# Substitutions in a minibinder against a DUF4382 protein

The starting design was a 94-residue minibinder that laid its β-strands against a DUF4382 domain-containing protein from Cytophagales.

Target sequence, possibly one domain of the protein: MKITHYLPVAACIGALALSSCAADKTDATKLQVRMTDAPGDFQKVSLDVRQIEVHLKDEQDPNGWELLPFTPQALNILDYVNGRSALLVDTDFAPGDLKEIRLLLGPNSTVTTRDGVTYDLKTPSGQTSGVKLKLNKATLKERETFQLLLDFDVAKSIVQRGKWRPGDDKKERFILKPVIRVIAQDIAGGLRGTVTPTASLPQILAIRASITPADTFSTSADASGGYQLSSLPSGVYRVEFFPTTTAPANQPVYKNVVRTDITVTNNQITELGQTKLD

Starting binder: DDYDVDADFDFDEDNNVLIITIYPKDGVDLPIDKLKGVVMVVDSDGMMDQYEYKANGDTAEVQVDIDKGIYTVVIFAPDRDGDEDWIEFTYERN

The two are predicted to dock like this:
């Protein structure tokens, strides 16, 4: 399968030592944790990822968080858009239901704006930041691979101070308000296509209205007008396209576009082709 | 910086909850139907919990279960122009 991403030896040794019942290895689940993002309006986003922990549903100890083998690293999350993801954890784990996963970010996260200037991404305490994510239907079965995909929503997670001006403290421009979706799945689908005019800087919203409340997923088009929504549960979607700019004078106005009855199938990318907003 | 909202903190010992009341500052023209956002409560280990709020009447209210300790409370709120901003508080439950 994938071979170039070896977990650090110390983390693997630690995990195996903690779970050294002989029967556990033959009955184990392969637990993978991956991270991807929904892009925002930045040139670079570097996340200081320090720890990943899980909590089993039937564990009665309120301190029953289990540390997963993970090497602390600065992750350039914008490298993982358009169907790409970073493999953060790949380990044997006991079967059972996962209740929660938590991600600990250190104090050294940064953002780089489109003009190439790098800013600290402030944490409220100025130190580590812990995010707990509740899991729904995360059942780890014997001899199967189970994947958790953490989708970091850059646009919602990075709050820019509205009154910040050049000359103000650069450490006070951006604060972390983490918005992370967790997709517990063994197979994921996706949508992709292009949007024109590229000057409309469109946002794309995919809505699975067959459930209540509806699942909603979003992304933005890249500079060439290309977009991809990844890690979508299979189902039927309504896809909405929104310009975020106003058309120049003497050109057709930009309009919202809605496409219905879009089927997303596991292990496939649904191609939507070109969508014109003018 | 001048923020357009403020908050009061009141610990309800009978129900063991912290009540955070959010409101526009005196003299600020912030339409009450725009007063919504997130309160983020951060414990001494850095663990974050987020609470959505929306005004009901003249204020917004969030109830937070907290243990004894020191917390950083970050209130994300609109300013009078509709731009998002935030205010940090330190709260200690004794």
């Amino acid at each position: 399968m994938k071979i170039t991403h070896y977990l650090p030896v110390a983390a693997c040794i630690g995990a195996l030592a903690l779970s050294s019942c002989a029967a556990d290895k033959t009955d184990a689940t392969k637990l993978q944790v991956r991270m991807t993002d929904a892009p925002g309006d930045f040139q670079k986003v570097s996340l200081d990822v320090r720890q990943i922990e899980v909590h089993l549903k039937d564990e009665q100890d309120p301190n029953g968080w289990e540390l997963l083998p993970f090497t602390p690293q600065a992750l350039n999350i914008l490298d993982y858009v358009n169907g790409r993801s970073a493999l953060l954890v790949d380990t044997d784990f006991a079967p059972g239901d996962l209740k929660e996963i938590r991600l600990l970010l250190g104090p050294n996260s940064t953002v780089t704006t489109r003009d190439g200037v790098t800013y600290d991404l402030k944490t409220p305490s100025g130190q580590t930041s812990g995010v707990k994510l509740k899991l729904n239907k995360a059942t780890l079965k014997e001899r199967e691979t189970f994947q958790l995909l953490l989708d970091f929503d850059v646009a919602k997670s990075i709050v820019q101070r509205g009154k910040w001006r050049p000359g103000d403290d650069k450490k006070e421009r951006f604060i972390l308000k983490p918005v992370i979706r967790v997709i517990a799945q063994d197979i994921a689908g996706g949508l992709r296509g292009t949007v024109t005019p590229t000057a409309s800087l469109p946002q794309i919203l995919a809505i699975r209205a067959s459930i209540t409340p509806a699942d909603t997923f979003s992304t933005s088009a890249d500079a060439s007008g290309g977009y991809q929504l990844s890690s979508l549960p299979s189902g039927v979607y309504r896809v909405e396209f929104f310009p975020t700019t106003t058309a120049p004078a003497n050109q057709p106005v930009y309009k919202n576009v809605v496409r219905t009855d879009i089927t997303v199938t596991n292990n496939q990318i649904t191609e939507l082709g070109q969508t014109k907003l003018d | 910086d001048d923020y357009d909202v403020d908050a009061d903190f009141d610990f309800d010992e009978d129900n063991n909850v912290l009540i955070i009341t959010i409101y526009p500052k005196d003299g600020v023209d912030l339409p009450i139907d725009k007063l919504k956002g997130v309160v983020m409560v951060v414990d001494s280990d850095g663990m974050m919990d987020q609470y959505e709020y929306k005004a009901n009447g003249d204020t917004a209210e969030v109830q937070v279960d907290i243990d004894k300790g020191i917390y950083t409370v970050v209130i994300f709120a609109p300013d009078r122009d509709g731009d998002e901003d935030w205010i940090e508080f330190t709260y200690e439950r004794n």

On binder strand 4, Gly46 and Met48 made backbone hydrogen bonds with the target's Gly130. On strand 7, Glu84 paired with the target's Gly162 and Trp86 lay against a largely hydrophobic patch. Strands 3 and 6 supplied nonpolar side chains facing the target's Pro124 and Lys177. Throughout, residues numbered above 100 belong to the target and the rest to the binder.

Every structure and outcome here was computed, and none was measured. Each variant was made from, and compared with, the running best, initially the starting design.

## Phe76 and the strands along the target backbone

The first variant changed phenylalanine 76 to tyrosine, on strand 6, where the original ring rested against the target's Val159, Ile175 and Lys177. It underperformed in silico. Tyrosine kept those neighbours and added a hydrogen bond to the Leu176 backbone. That bond may not have repaid the cost of taking a hydroxyl out of water.

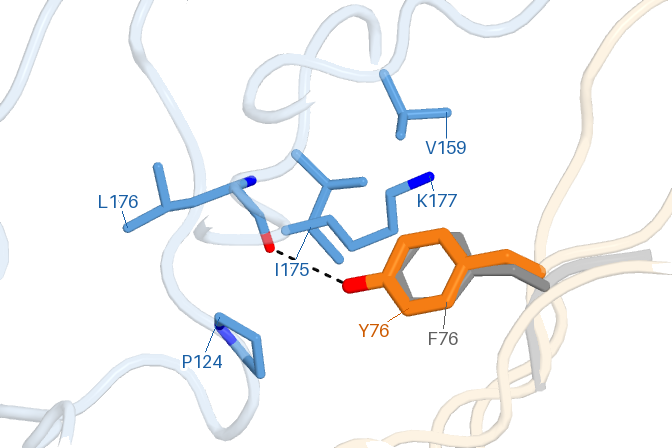
Phenylalanine 76 to tyrosine near Val159, Ile175, Leu176 and Lys177, with the old side chain gray, the new one orange and target residues blue. Each close-up shows one of several predicted models, with close polar atoms joined by dashes; a bond that most other predictions lack is treated as absent in the text.

The next combined glycine 46 to leucine, phenylalanine 76 to serine and glutamate 88 to leucine. Besides the ring's contacts, these positions had provided backbone pairing with Gly130 and the Glu88 salt bridge to Lys122. Predicted binding was far weaker, and the binder could not be placed reliably. Losing the ring or the salt bridge could have contributed, but the effects were inseparable.

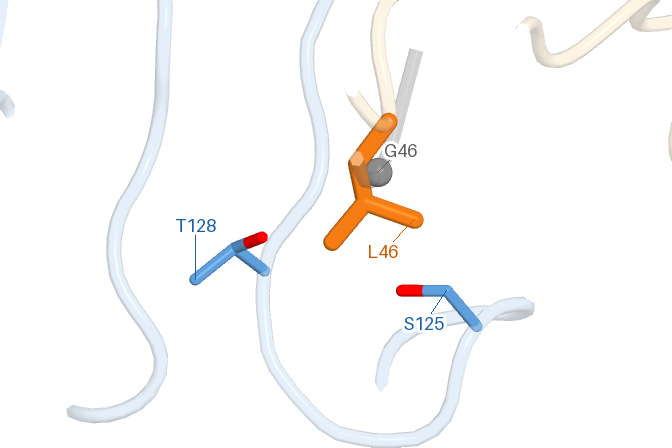
Glycine 46 to leucine beside the target's Ser125 and Thr128.

Phenylalanine 76 to glutamate, made alone, replaced the ring lying on Val159, Ile175 and Lys177 with an acid. This was predicted to be severely damaging, and no dependable complex emerged. Despite the nearby lysine, the site probably called for a nonpolar group, since much of a lysine side chain is hydrocarbon.

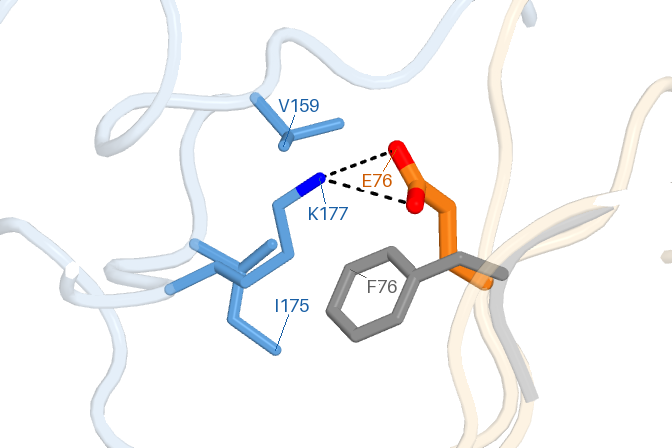
Phenylalanine 76 to glutamate with the target's Val159, Ile175 and Lys177.

Another variant took glycine 46 to valine, phenylalanine 76 to arginine and glutamate 88 to proline, again altering the partners of Gly130, the Val159 patch and Lys122. The predicted effect was strongly negative, with the binding mode left uncertain. Arginine may have been repelled by Lys177, and proline can disrupt a strand, though neither was tested alone.

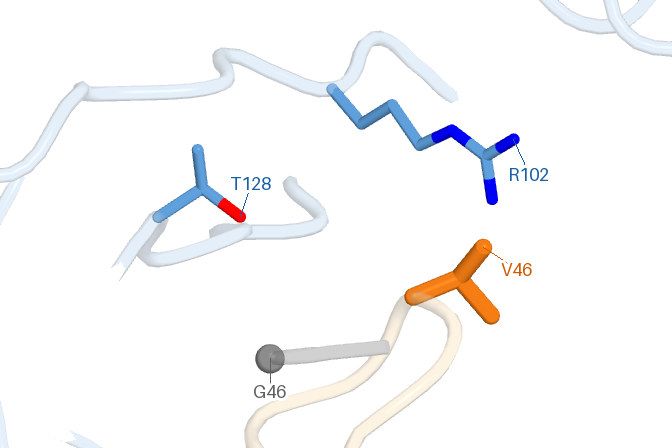
Glycine 46 to valine, overlaid on the earlier design's pose, near the target's Arg102 and Thr128.

On strand 4, glutamine 50 to tryptophan replaced a side chain that hydrogen-bonded to the backbone of Pro178. The variant underperformed badly in silico. No trustworthy arrangement was found, plausibly because the bulky indole could not reproduce the amide's bond in the available space.

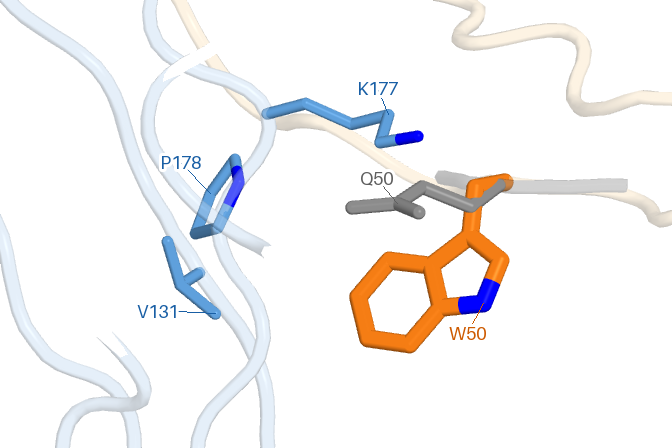
Glutamine 50 to tryptophan, overlaid on the earlier design's pose, near the target's Val131, Lys177 and Pro178.

Phenylalanine 76 to leucine offered Val159, Ile175 and Lys177 an aliphatic partner in place of the ring. Predicted binding was weaker. Leucine reached only Lys177, and the binder shifted: Met48 left Pro124, Trp86 left Val159, and Glu84 lost its salt bridge to Lys177. The ring's size and shape apparently mattered along with its hydrophobicity.

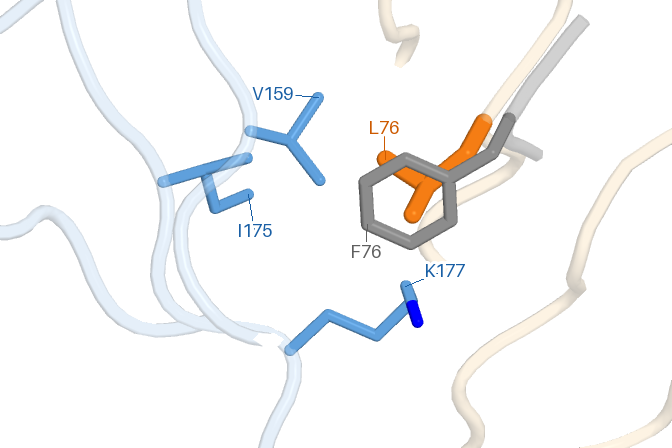
Phenylalanine 76 to leucine with the target's Val159, Ile175 and Lys177.

Aspartate 45 to glutamate, phenylalanine 76 to histidine and glutamate 84 to lysine came together. Asp45 had only grazed Thr128, Phe76 had occupied its hydrophobic patch, and Glu84 had touched Val159, paired with Gly162 and formed a salt bridge with Lys177. The combination was predicted to be highly damaging and gave no reliable complex. Charge reversal beside Lys177 and a more polar ring were both reasonable suspects.

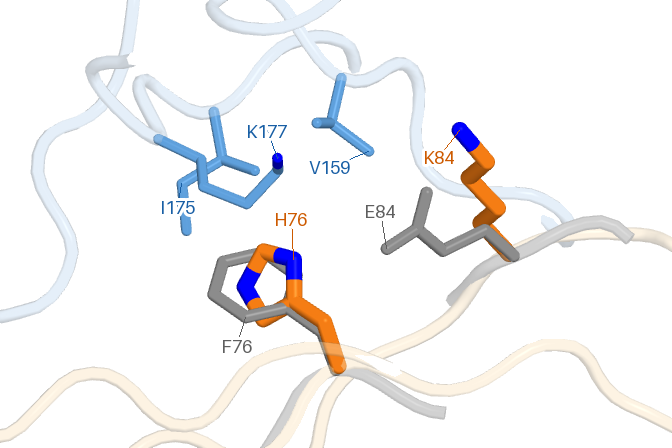
Glutamate 84 to lysine and phenylalanine 76 to histidine near the target's Val159, Ile175 and Lys177.

## Around the target's Pro124, Pro178 and Lys163

On strand 3, methionine 40 to phenylalanine altered a residue resting on Pro124. The predicted effect was negative. The ring kept that contact and reached Lys177 and Pro178, while Asp49 gained a salt bridge to Lys132. However, Val42 lost Pro124 and Gln50 lost its bond to Pro178, suggesting that the extra bulk displaced more useful interactions.

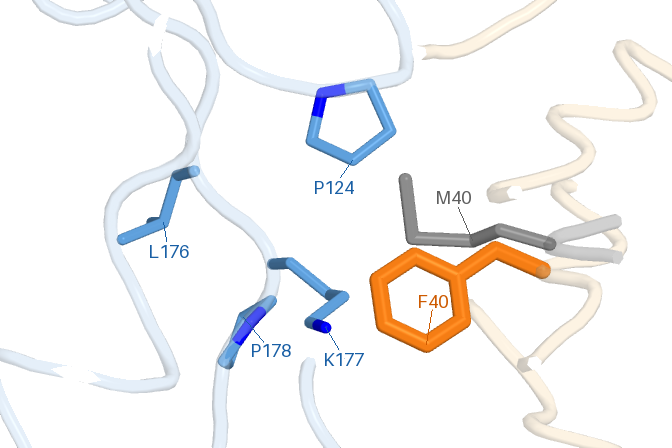
Methionine 40 to phenylalanine among the target's Pro124, Leu176, Lys177 and Pro178.

Aspartate 79 to glutamate lengthened an acid that only brushed Lys163. The substitution was predicted to be tolerated, with essentially no change, and was not carried forward. Glutamate settled against Gly162 and Lys163, but that added contact apparently brought little.

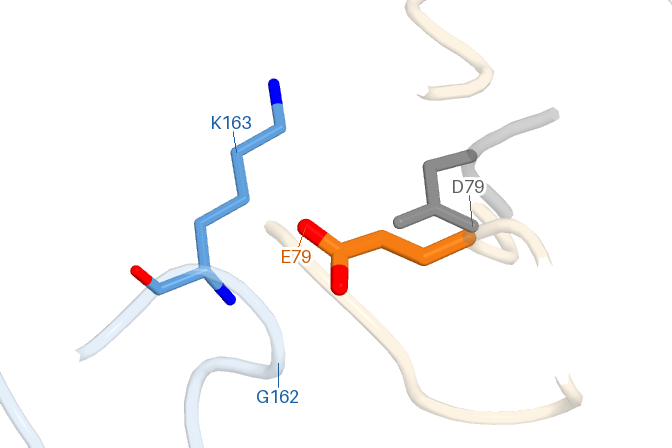
Aspartate 79 to glutamate beside the target's Gly162 and Lys163.

The following variant joined glutamine 50 to glutamate, phenylalanine 76 to alanine and glutamate 88 to aspartate. The original residues had engaged the Pro178 backbone, the Val159 patch and Lys122, respectively. It underperformed by a wide margin in silico, and its placement was unresolved. Charged glutamate cannot donate a hydrogen bond, alanine lacks the ring and aspartate has less reach, so any of them might have contributed.

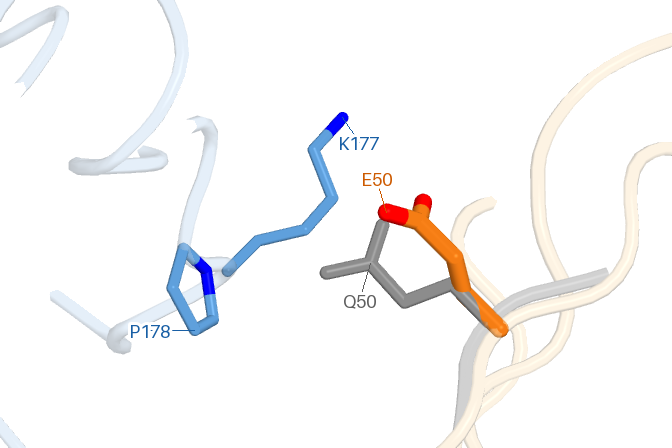
Glutamine 50 to glutamate, overlaid on the earlier design's pose, near the target's Lys177 and Pro178.

Methionine 48 to alanine shortened a residue that lay against Pro124, Ser129 and Pro178 while its backbone paired with Gly130. Predicted binding was much weaker, with no convincing docked structure. Alanine can make the same backbone bonds, so the missing side-chain packing was the likely cause.

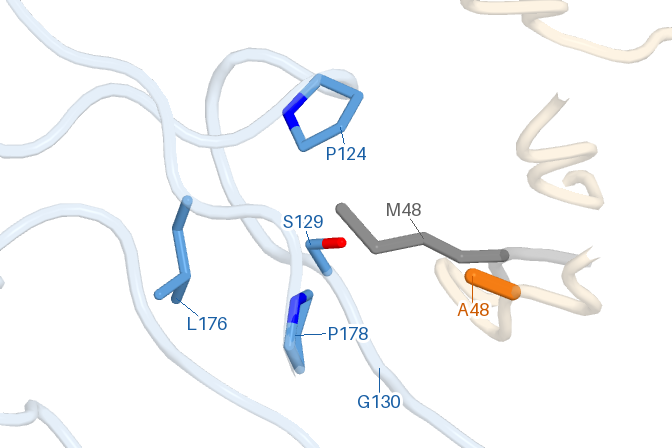
Methionine 48 to alanine near the target's Pro124, Ser129, Gly130 and Pro178.

## Along the target's Val159 to Lys163 stretch

Tryptophan 86 to glutamate changed a residue that contacted Val159, Arg161, Phe174 and Ile175 and also bonded to Arg161 through its backbone. The predicted effect was heavily negative. The binder had no well-defined position, probably because a small carboxylate could not replace the indole's broad packing surface, even with an arginine nearby.

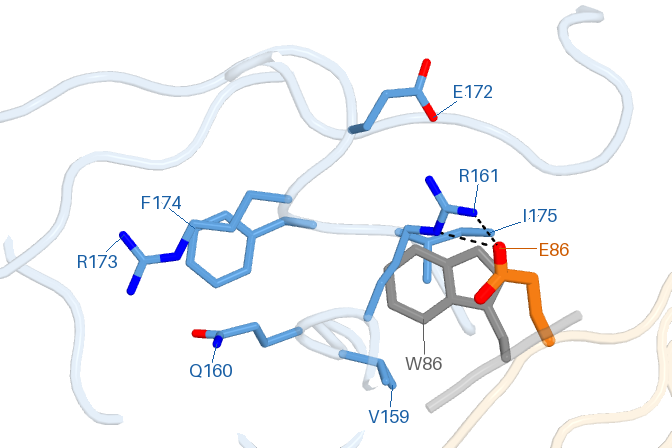
Tryptophan 86 to glutamate near the target's Val159, Arg161, Phe174 and Ile175.

In the binder's N-terminal loop, aspartate 2 to glycine altered a residue whose backbone hydrogen-bonded to Lys163. This variant outperformed the starting design in silico and became the running best. Gly2 made no persistent contact with the target in that model, so the contacts did not explain the gain.

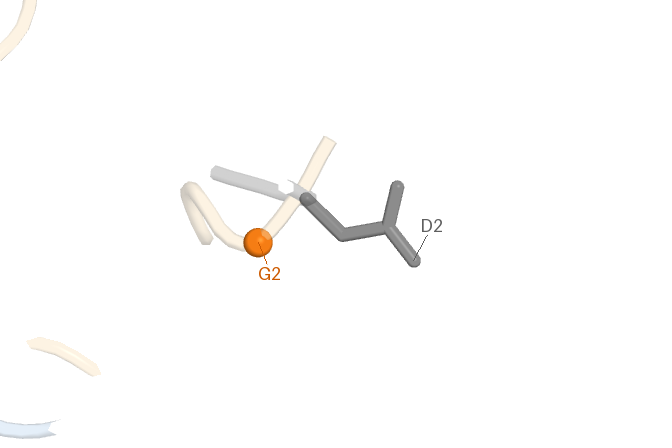
Aspartate 2 to glycine, with no target residue close enough to be drawn.

## Strand 4 and its surroundings

With Gly2 in place, glutamine 50 to methionine exchanged the amide bonded to the Pro178 backbone for a nonpolar chain of similar length. It was predicted to be very damaging. Methionine leaned on Lys177 without the hydrogen bond, and Met47 lost contact with Lys132. Together with the tryptophan result, this suggested that position 50 depended on a well-placed polar group.

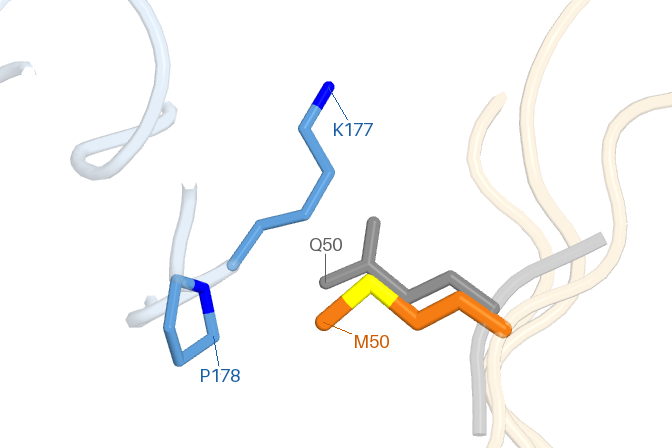
Glutamine 50 to methionine beside the target's Lys177 and Pro178.

Next came methionine 48 to tyrosine. In the running best, Met48 touched Ser129 and Pro178 and paired with Gly130. Predicted binding became far weaker. Tyrosine kept the backbone pairing and contacted Pro124, Val131 and Pro178, while Met40 replaced Val38 against Lys177. That rearrangement hinted that the ring was too large for the existing packing.

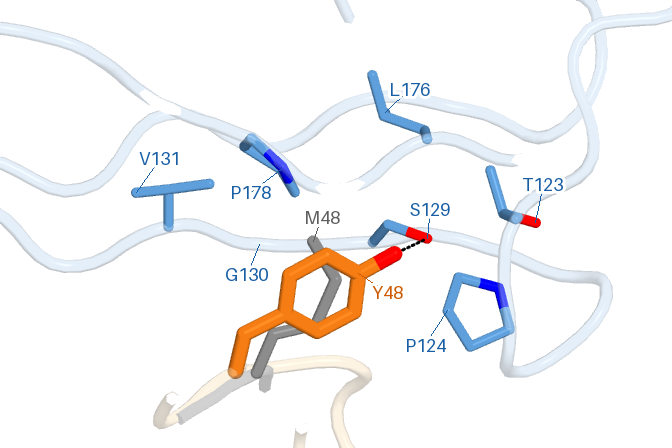
Methionine 48 to tyrosine near the target's Pro124, Gly130, Val131 and Pro178.

Methionine 48 to isoleucine changed the same partner of Ser129, Pro178 and Gly130. The substitution was predicted to be advantageous and joined Gly2 in the running best. Isoleucine retained the Gly130 pairing and the Pro178 contact but added none. Its β-branched side chain favors strands and is less flexible than methionine, so it may have steadied strand 4 while offering a suitable size between alanine and tyrosine.

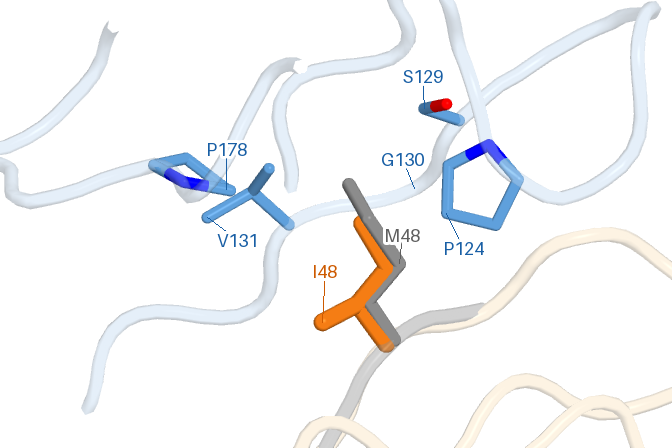
Methionine 48 to isoleucine near the target's Pro124, Ser129, Gly130 and Pro178.

Glycine 46 to asparagine, threonine 72 to valine and aspartate 79 to threonine were then made together. Gly46 had paired with Gly130, Thr72 had skimmed Pro124, and Asp79 by now lay against Lys163 in a salt bridge. Predicted binding was stronger, and all three were kept.

Asn46 preserved the backbone pairing, nestled against Thr128 and hydrogen-bonded to Ser125, Gln127 and Thr128. Val72 made only glancing contact with Pro124 and Ser125, as did Thr79 with Lys163. Elsewhere, Ile48 gained contact with Ser129, Asp49 formed a salt bridge with Lys132, and Tyr3 lost its hydrogen bond to Arg161. The fit of an amide to this polar loop was a plausible explanation, but no variant isolated it.

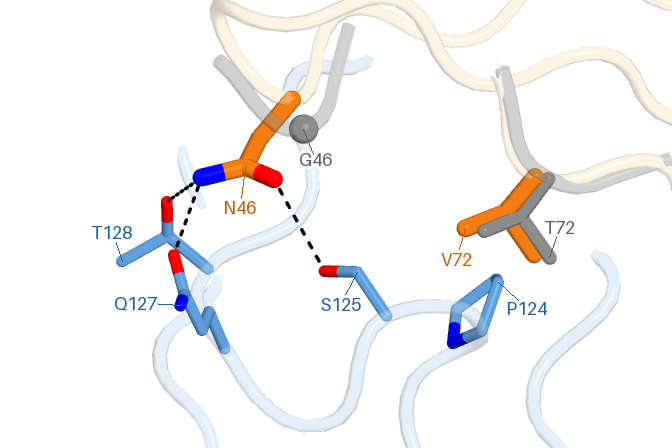
Glycine 46 to asparagine and threonine 72 to valine near the target's Pro124, Ser125, Gln127 and Thr128.

## The whole interface

The overall best design carried Gly2, Asn46, Ile48, Val72 and Thr79. It far outperformed the starting design in silico, and its interface was modelled with confidence. In that complex, Gly2 did make a backbone hydrogen bond to Lys163.

Final binder: DGYDVDADFDFDEDNNVLIITIYPKDGVDLPIDKLKGVVMVVDSDNMIDQYEYKANGDTAEVQVDIDKGIYVVVIFAPTRDGDEDWIEFTYERN

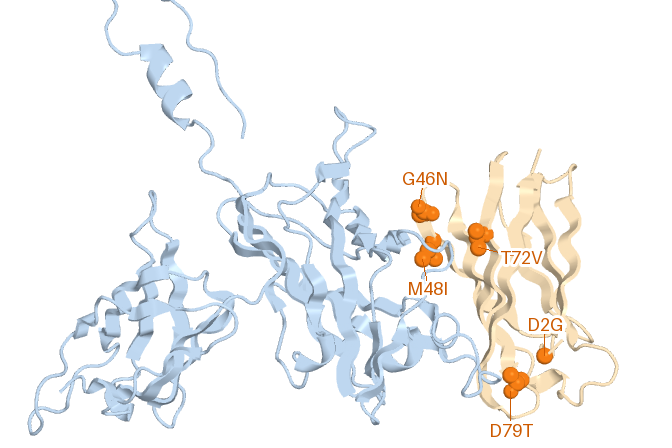
The final complex, with the target pale blue, the binder pale orange and side chains that differ from the start as orange spheres.

The predictions favored a binder that paired its backbone with the target's Gly130 and Gly162 and supported those bonds with closely fitted side chains. Phenylalanine at 76 and tryptophan at 86 covered the patch around Val159 and Ile175. Position 48 did best with a medium-sized hydrophobic residue, particularly isoleucine, and position 50 with glutamine bonded to the Pro178 backbone.

The favored design also had asparagine at 46 facing the polar loop, and acids at 84 and 88 facing Lys177 and Lys122, although these positions were only changed in combinations. Glycine at 2 helped for unclear reasons. The predictions argued against a smaller or more polar residue at 76, an acid at 86, replacing the amide at 50 with methionine or tryptophan, trimming 48 to alanine, and aromatic bulk at 40 or 48, even where it created new contacts.